Designing a minibinder for an archaeal glucosamine-6-phosphate deaminase

A protein surface that mixes nonpolar side chains with charged and polar groups poses a chemical problem: a binder must cover the greasy parts while compensating any polar group it takes out of water. Here the surface belongs to glucosamine-6-phosphate deaminase from an uncultured archaeon, and the binder is a 64-residue helical miniprotein.

Target sequence: MALASFSFELHRAPSSDLPFFMQGAFADFVSRSLQARPLLLIGLPGGHSLDGFYGGLGKRVPSKAHPHLFFFPVDERLVGMKDKENNGQALQNALRSSKLAHPKQVLRLDTSVSKKGGLAGARELDAYGQVLHQMAPEGADLLILGVGPDGHVASLFPKRKELDEEGADWLAVDDSPKPPARRATLPPAQIQSAREVWLVFRGKEKQKALVKFLDASVPVRDCPAKLALGAGRVVIWTDLQV

Starting binder sequence: DEDYEDKYILIESYLFLINITTIFKLLYAKVKESGKDPELAESIKNSIEIFNELKKLLEKLIKQ

Predicted starting complex, target first:
């Protein structure tokens, strides 16, 4: 209840227009953030929430800013490094095509090790989290999170044990309700510590999740997107009626 | 072209330094926990401190 006093910005536009407005907001975010910090760490979602966002993005952001931007996928499917389902691979491709960032500016989890699980998999998750922490000790500068129809973000699903994790370490998820079942995800604390979080509710199937998010009586456990309300700034992008 | 500006070598060096520092922190924790070689643990810790100083220098150069 006390957390219900947090505020957020909401931007509503047709689905086809959202990418254009989000690109403008992204350029503004980069400009003002680089005034305060020399390098930015930006977490980005897999899936279709950002369809159209990457096209032409490099031209919207001044070219002098490009080398200062570092990116990571907020969750990862534990499939091969070049698999079509690998979020890091898709992100490298999208950012290269956008002319915003070189593939080396994308910090990827090594799924050739982490998909094996066990001690080696756990060590790879720990190492990955340490790299991200050293890039941004006070939290990511921006997380863009696609919101699932059930309210999940990254691979943090409603009513699952991962929501109870209090530490900063990246988490293995072995039983994701969406295929592929095995994933790695940033933990709840890393969403809550971000300087800025953008939530994307795009498409009719997200309507129920948006209603849950806006309903103060719905707890985080039933709508993991509400983890974002701990961040320094929260922005909602949607094509849906509010 | 402009996507590969003259700062790129500094950015690559910074990323390399982030990665090596992470490896040394993991190594430090392992050596420290074992208790078998406190001089090695101290050397690793000192290397981490040097890497942190170099990271700060690279941040300043990148900002210029």
């Amino acid at each position: 209840m006390a957390l219900a006093s947090f505020s957020f910005e909401l931007h509503r536009a047709p689905s086809s227009d959202l990418p254009f407005f989000m690109q403008g907001a992204f350029a503004d975010f980069v400009s003002r953030s680089l005034q305060a910090r020399p390098l930015l760490l930006i977490g980005l979602p897999g899936g279709h929430s950002l369809d159209g966002f990457y096209g032409g993005l490099g031209k919207r952001v001044p070219s002098k800013a490009h080398p200062h931007l570092f990116f990571f996928p907020v969750d990862e499917r534990l499939v091969g490094m070049k698999d079509k389902e690998n979020n890091g691979q898709a992100l490298q491709n999208a950012l290269r095509s956008s002319k915003l960032a070189h593939p080396k500016q994308v910090l990827r989890l090594d799924t050739s090790v982490s998909k094996k699980g066990g001690l080696a998999g756990a060590r790879e998750l720990d190492a990955y989290g340490q790299v991200l922490h050293q890039m941004a000790p006070e939290g990511a500068d921006l997380l863009i999170l696609g919101v699932g129809p059930d309210g999940h973000v990254a691979s943090l699903f409603p009513k699952r044990k991962e929501l109870d994790e209090e530490g900063a370490d990246w988490l293995a998820v072995d039983d994701s309700p969406k295929p592929p079942a095995r994933r790695a995800t940033l933990p709840p604390a890393q969403i809550q510590s971000a300087r800025e979080v953008w939530l994307v509710f795009r498409g009719k199937e997200k309507q129920k999740a948006l209603v849950k998010f806006l309903d103060a009586s719905v707890p985080v456990r039933d709508c993991p997107a509400k983890l974002a309300l701990g961040a320094g700034r929260v922005v909602i992008w949607t094509d849906l009626q509010v | 072209d402009e996507d590969y500006e003259d700062k790129y070598i500094l950015i690559e060096s910074y990323l390399f330094l982030i990665n090596i520092t992470t490896i040394f922190k993991l190594l430090y924790a392992k050596v420290k926990e074992s208790g078998k070689d406190p001089e090695l643990a101290e050397s690793i810790k000192n290397s981490i401190e040097i890497f942190n100083e170099l990271k700060k220098l690279l941040e300043k150069l990148i900002k210029q």

All structures and outcomes here are computed predictions, untested by experiment. Each variant is made from and compared with the baseline, the best design so far. The first baseline is the starting binder, which cannot be placed on the target with confidence.

What does Y4R, in the binder's first helix, do? Prediction: binding is essentially unchanged. Trading an aromatic ring for a positive charge leaves the binder without a reliable placement, and the replacement is dropped.

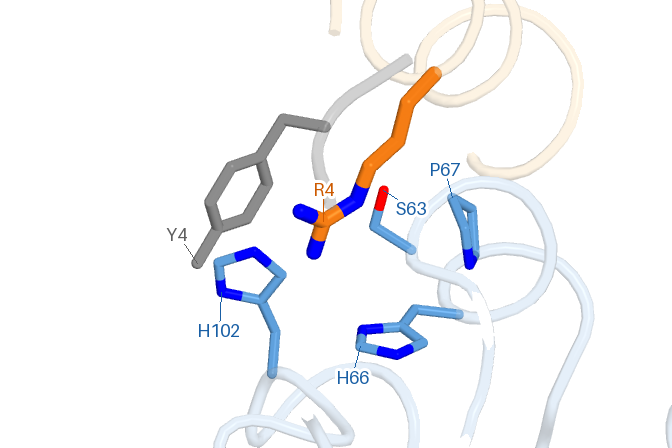
Y4R is shown near target S63, H66, P67 and H102, with the old binder laid onto the new pose, the old side chain gray, the new one orange and target residues blue. Here and below, any dashes link polar atoms that lie close in one sampled model; only those that persist from model to model count as bonds in the text.

How does Y4E+I18V, also in the first helix, compare? Prediction: the effect is neutral. With an acid at position 4 and a smaller branched side chain at 18, the docking remains uncertain, and the baseline stays.

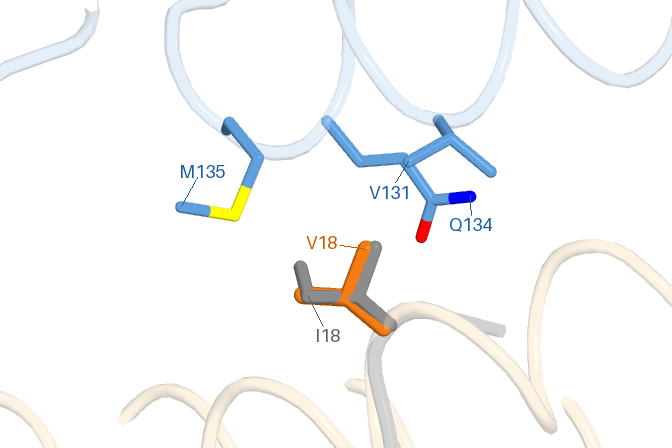
I18V is shown with target V131, Q134 and M135.

What follows from E12L+I44A? Prediction: this variant is inferior by the score. A first-helix acid becomes nonpolar and a second-helix isoleucine shrinks, but there are no dependable contacts to explain the decline. The pair is set aside.

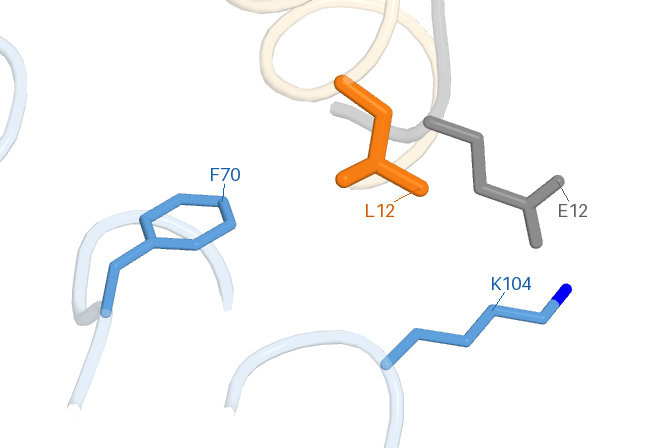
E12L is shown with target F70 and K104.

How does Y4M+L15E fare? Prediction: binding is reduced. Putting a charge in place of leucine may spoil a nonpolar face of the first helix, although neither design has a trustworthy pose and the methionine could also matter.

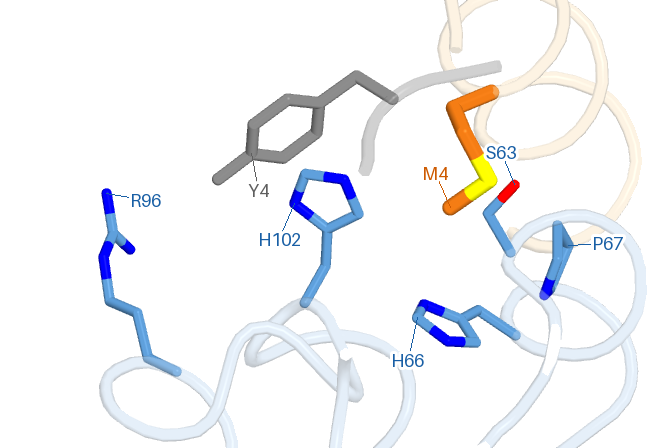
Y4M is shown with target S63, H66, P67, R96 and H102.

What happens with K25Q? Prediction: there is no appreciable change. A neutral amide replaces a positive charge on the first helix, the binder's position stays unresolved, and the lysine is retained.

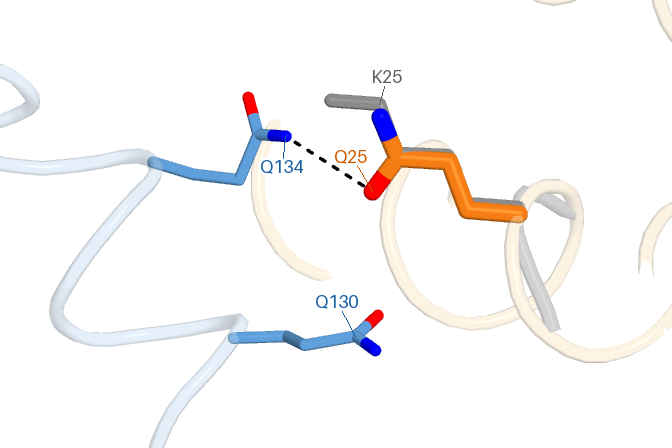
K25Q is shown with target Q130 and Q134.

What does Y4R+E59D do? Prediction: the effect is negative, so the starting binder remains the baseline. Y4R alone is neutral, which points to the shorter acid in the second helix or to the combination. No reliable pose shows why.

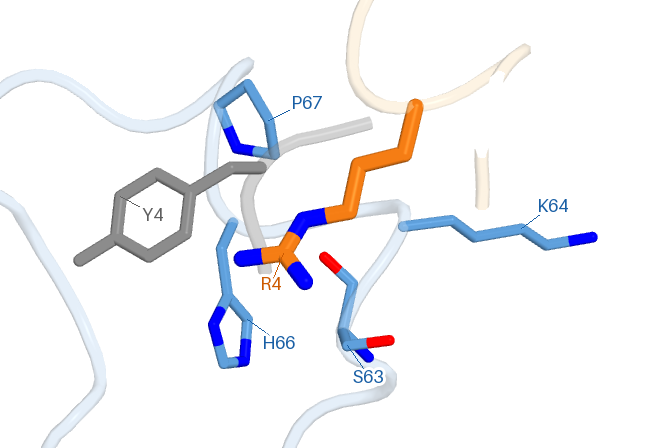
Y4R is shown near target S63, K64, H66 and P67, with the old binder overlaid on the new pose.

How does E12L+I18V+T22V compare? Prediction: binding is improved, and this variant becomes the baseline. The binder now docks with confidence. Its V18 rests against target V131 and M135, its V22 lies against target A127, Q130 and V131, and its L12 just grazes target K104.

Valine resembles threonine with a methyl in place of the hydroxyl, so it plausibly suits this largely nonpolar stretch of target helix. T22V is the only replacement not seen earlier, but the other two had different partners then, so the credit belongs to the set.

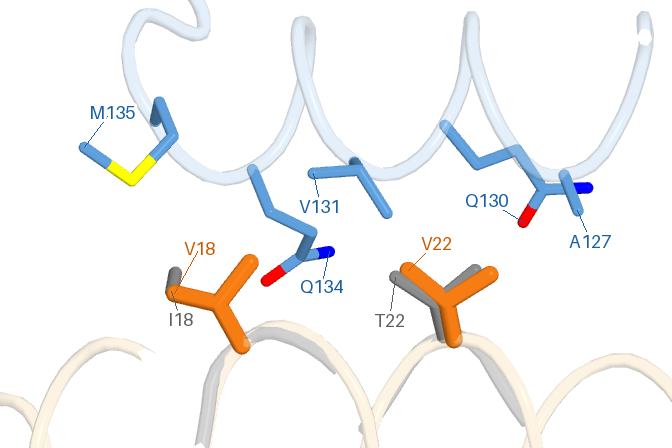
T22V and I18V are shown with target A127, Q130, V131, Q134 and M135.

What is the effect of I23R, in the first helix? Prediction: it stabilizes the complex and is carried forward. The isoleucine has no lasting contact with the target, whereas the arginine forms a salt bridge with target E124, a likely source of the gain.

Contacts also shift farther along the helix. Binder Y8 now meets target P67, and binder I11 meets target L39 and H68. Binder D3 and Y4 leave target K64 and Q105, respectively, and binder K7 loses its hydrogen bond to target H68.

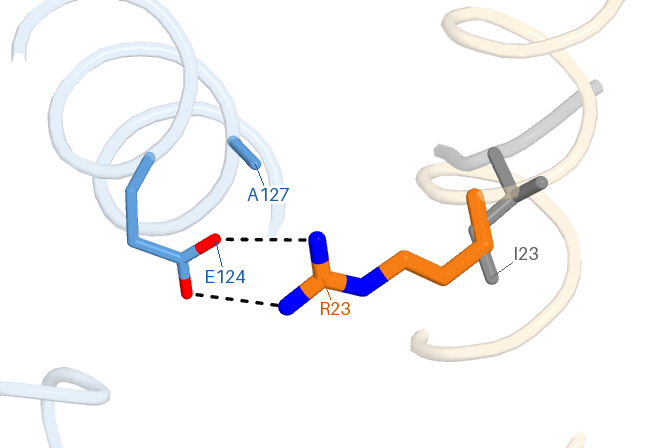
I23R is shown with target E124 and A127.

How does Y8E+K55R fare? Prediction: binding is about the same, and neither replacement is kept. Binder E8 leans on target P67 as the tyrosine does, suggesting that this contact needs no ring. In the second helix, K55 hydrogen-bonds to target Q134, while R55 only brushes it.

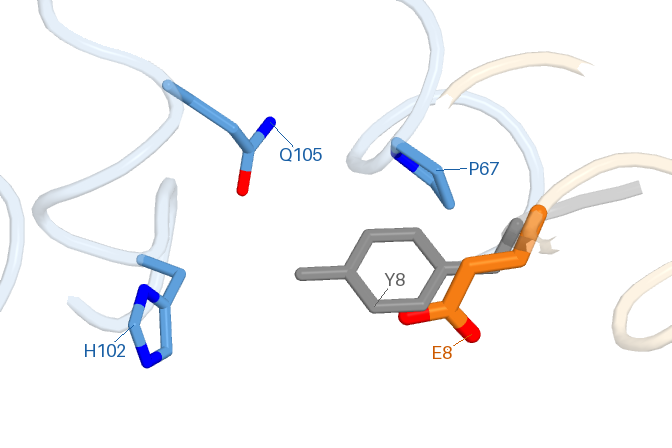
Y8E is shown with target P67, H102 and Q105.

What follows from I11M+L15F+V18Y+K25A? Prediction: binding is greatly reduced, and the binder loses its defined placement. In the baseline, binder I11 contacts target L39, P67, H68 and F70; binder L15 contacts target F70, L107 and M135; and binder V18 contacts target V131, Q134 and M135. Binder K25 only skims target Q130 and Q134. The larger rings at 15 and 18 may overcrowd the middle of the interface, but no replacement is isolated.

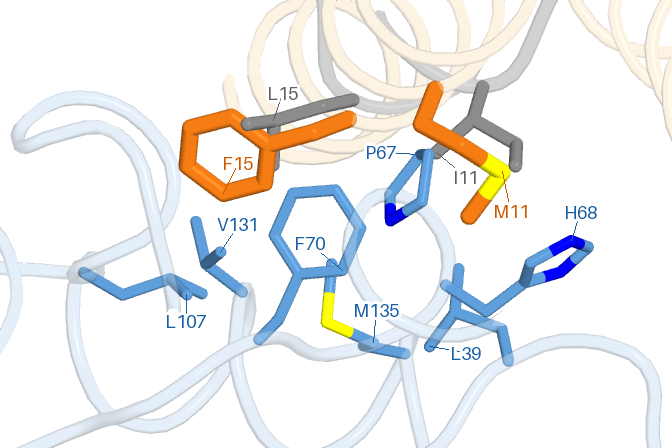
I11M and L15F are shown with target L39, P67, H68, F70, L107, V131 and M135.

What does Y8L+L26Q+A29D+I50T do? Prediction: the variant is superior by the score, and all four replacements enter the baseline. Binder position 8 moves from target P67 to H102 and Q105. Where binder L26 touches target A127, Q26 lies against target R123 and hydrogen-bonds to its backbone and to target D126, so an amide seems to suit this polar edge.

Binder K7 also gains contact with target P67, and binder L12 settles against target K104. Positions 29 and 50 have no persistent target contact before or after, though indirect effects remain possible.

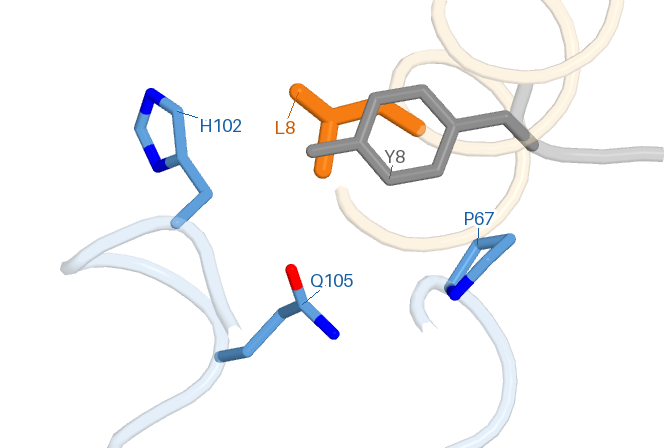
Y8L is shown with target P67, H102 and Q105.

How does Y4M+L15F+R23L+K63Y compare? Prediction: the set strongly destabilizes the complex, leaving no reliable pose. It alters binder Y4 beside target H66 and P67, binder L15 on the patch around target F70, and binder K63 beside target P38. It also removes the salt bridge to target E124. Losing that charge pair and crowding position 15 are both plausible causes, which this variant cannot separate.

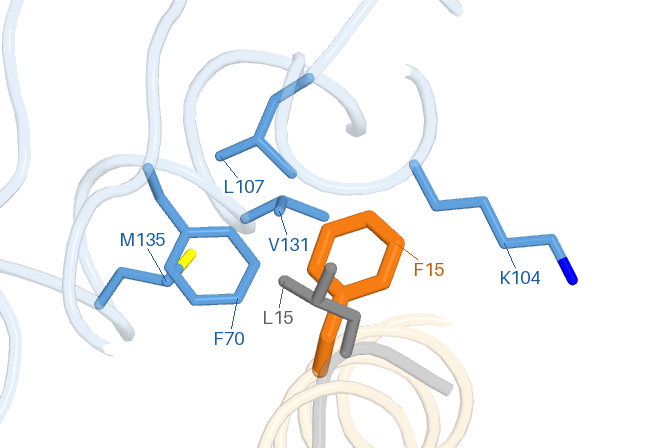
L15F is shown with target F70, K104, L107, V131 and M135.

What happens with L12I+K55E+E59D? Prediction: the effect is strongly negative, and the baseline stands. Binder I12 still meets target K104, and position 59 has no regular partner with either acid. The clearest change is at 55, where reversing the charge trades the hydrogen bond to target Q134 for a glancing contact. Yet the neutral variant containing K55R also loses that bond, so the contacts alone do not explain so large a drop.

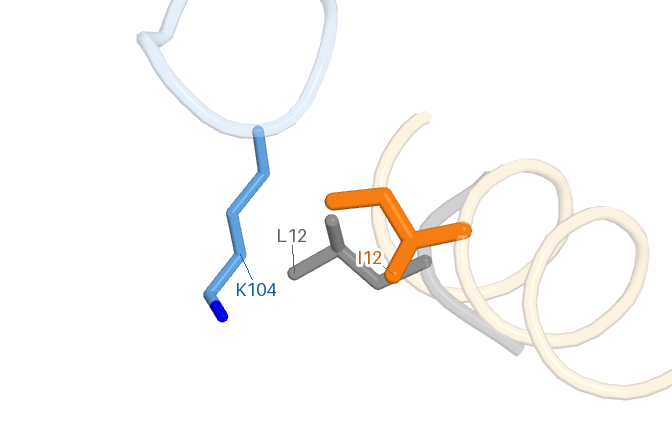
L12I is shown with target K104.

What does L15A do on its own? Prediction: binding is roughly unchanged, and leucine stays. Alanine keeps the contact with target F70 but no longer reaches L107 or M135. Those contacts apparently add little overall, a reminder that a well-packed side chain need not be essential.

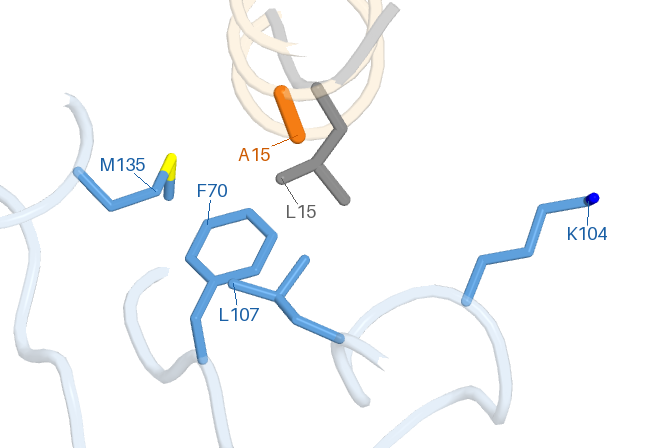
L15A is shown with target F70, K104, L107 and M135.

How does K63A, at the end of the second helix, fare? Prediction: the effect is neutral, and the replacement is not adopted. Lysine lies against target P38 and alanine scarcely reaches it, suggesting that this peripheral contact is dispensable.

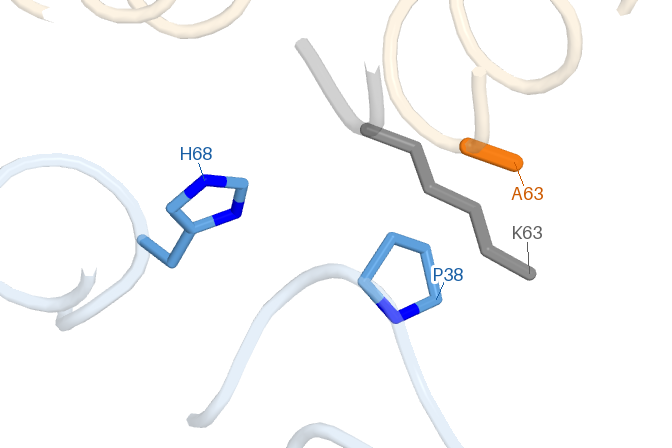
K63A is shown with target P38 and H68.

What follows from Y4E+I11S? Prediction: binding is greatly improved, and both replacements are kept. Binder Y4 rests on target H66 and P67, whereas E4 lies against target S63 and K64, hydrogen-bonding to S63 and to the K64 backbone. Binder I11 contacts target P67 and F70, whereas S11 hydrogen-bonds to the P67 backbone while still touching F70. Binder E59 also gains contact with target P38.

Polar side chains seem to satisfy groups here that the old residues leave unpaired. Y4E appears earlier in a neutral variant, but on a binder with no settled pose, so the gain cannot be assigned to either replacement alone.

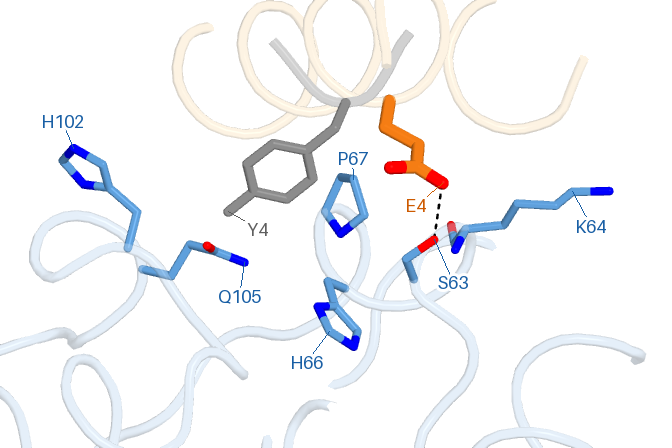
Y4E is shown with target S63, K64, H66, P67, H102 and Q105.

This variant is the best overall, with a confidently modelled interface and predicted binding far above that of the start. It carries Y4E+Y8L+I11S+E12L+I18V+T22V+I23R+L26Q+A29D+I50T.

Final binder sequence: DEDEEDKLILSLSYLFLVNITVRFKQLYDKVKESGKDPELAESIKNSIETFNELKKLLEKLIKQ

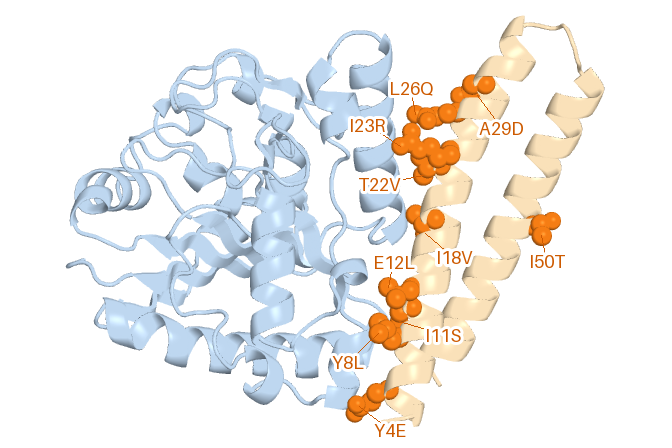
The whole final complex is shown with the target pale blue, the binder pale orange and the side chains that differ from the start as orange spheres.

The predictions favor a binder whose first helix presents a compact nonpolar middle between polar ends. In the middle, valines at 18 and 22 cover the target helix around A127, V131 and M135, leucine or alanine at 15 meets target F70, and leucines at 8 and 12 lie by target Q105 and K104. At one end, arginine at 23 pairs with target E124, the only gain traced to a single replacement, and glutamine at 26 bonds to the target R123 backbone. At the other, glutamate at 4 and serine at 11 are favored together, as hydrogen-bond partners for target S63 and the nearby backbone. The second helix adds lysine at 55 against target Q134.

The predictions argue against aromatic bulk at 15 and 18, an acid at 15 or 55, loss of the arginine at 23, and shortening of the glutamate at 59. Each warning comes from variants with several replacements, so it marks a likely risk whose individual cost is unknown.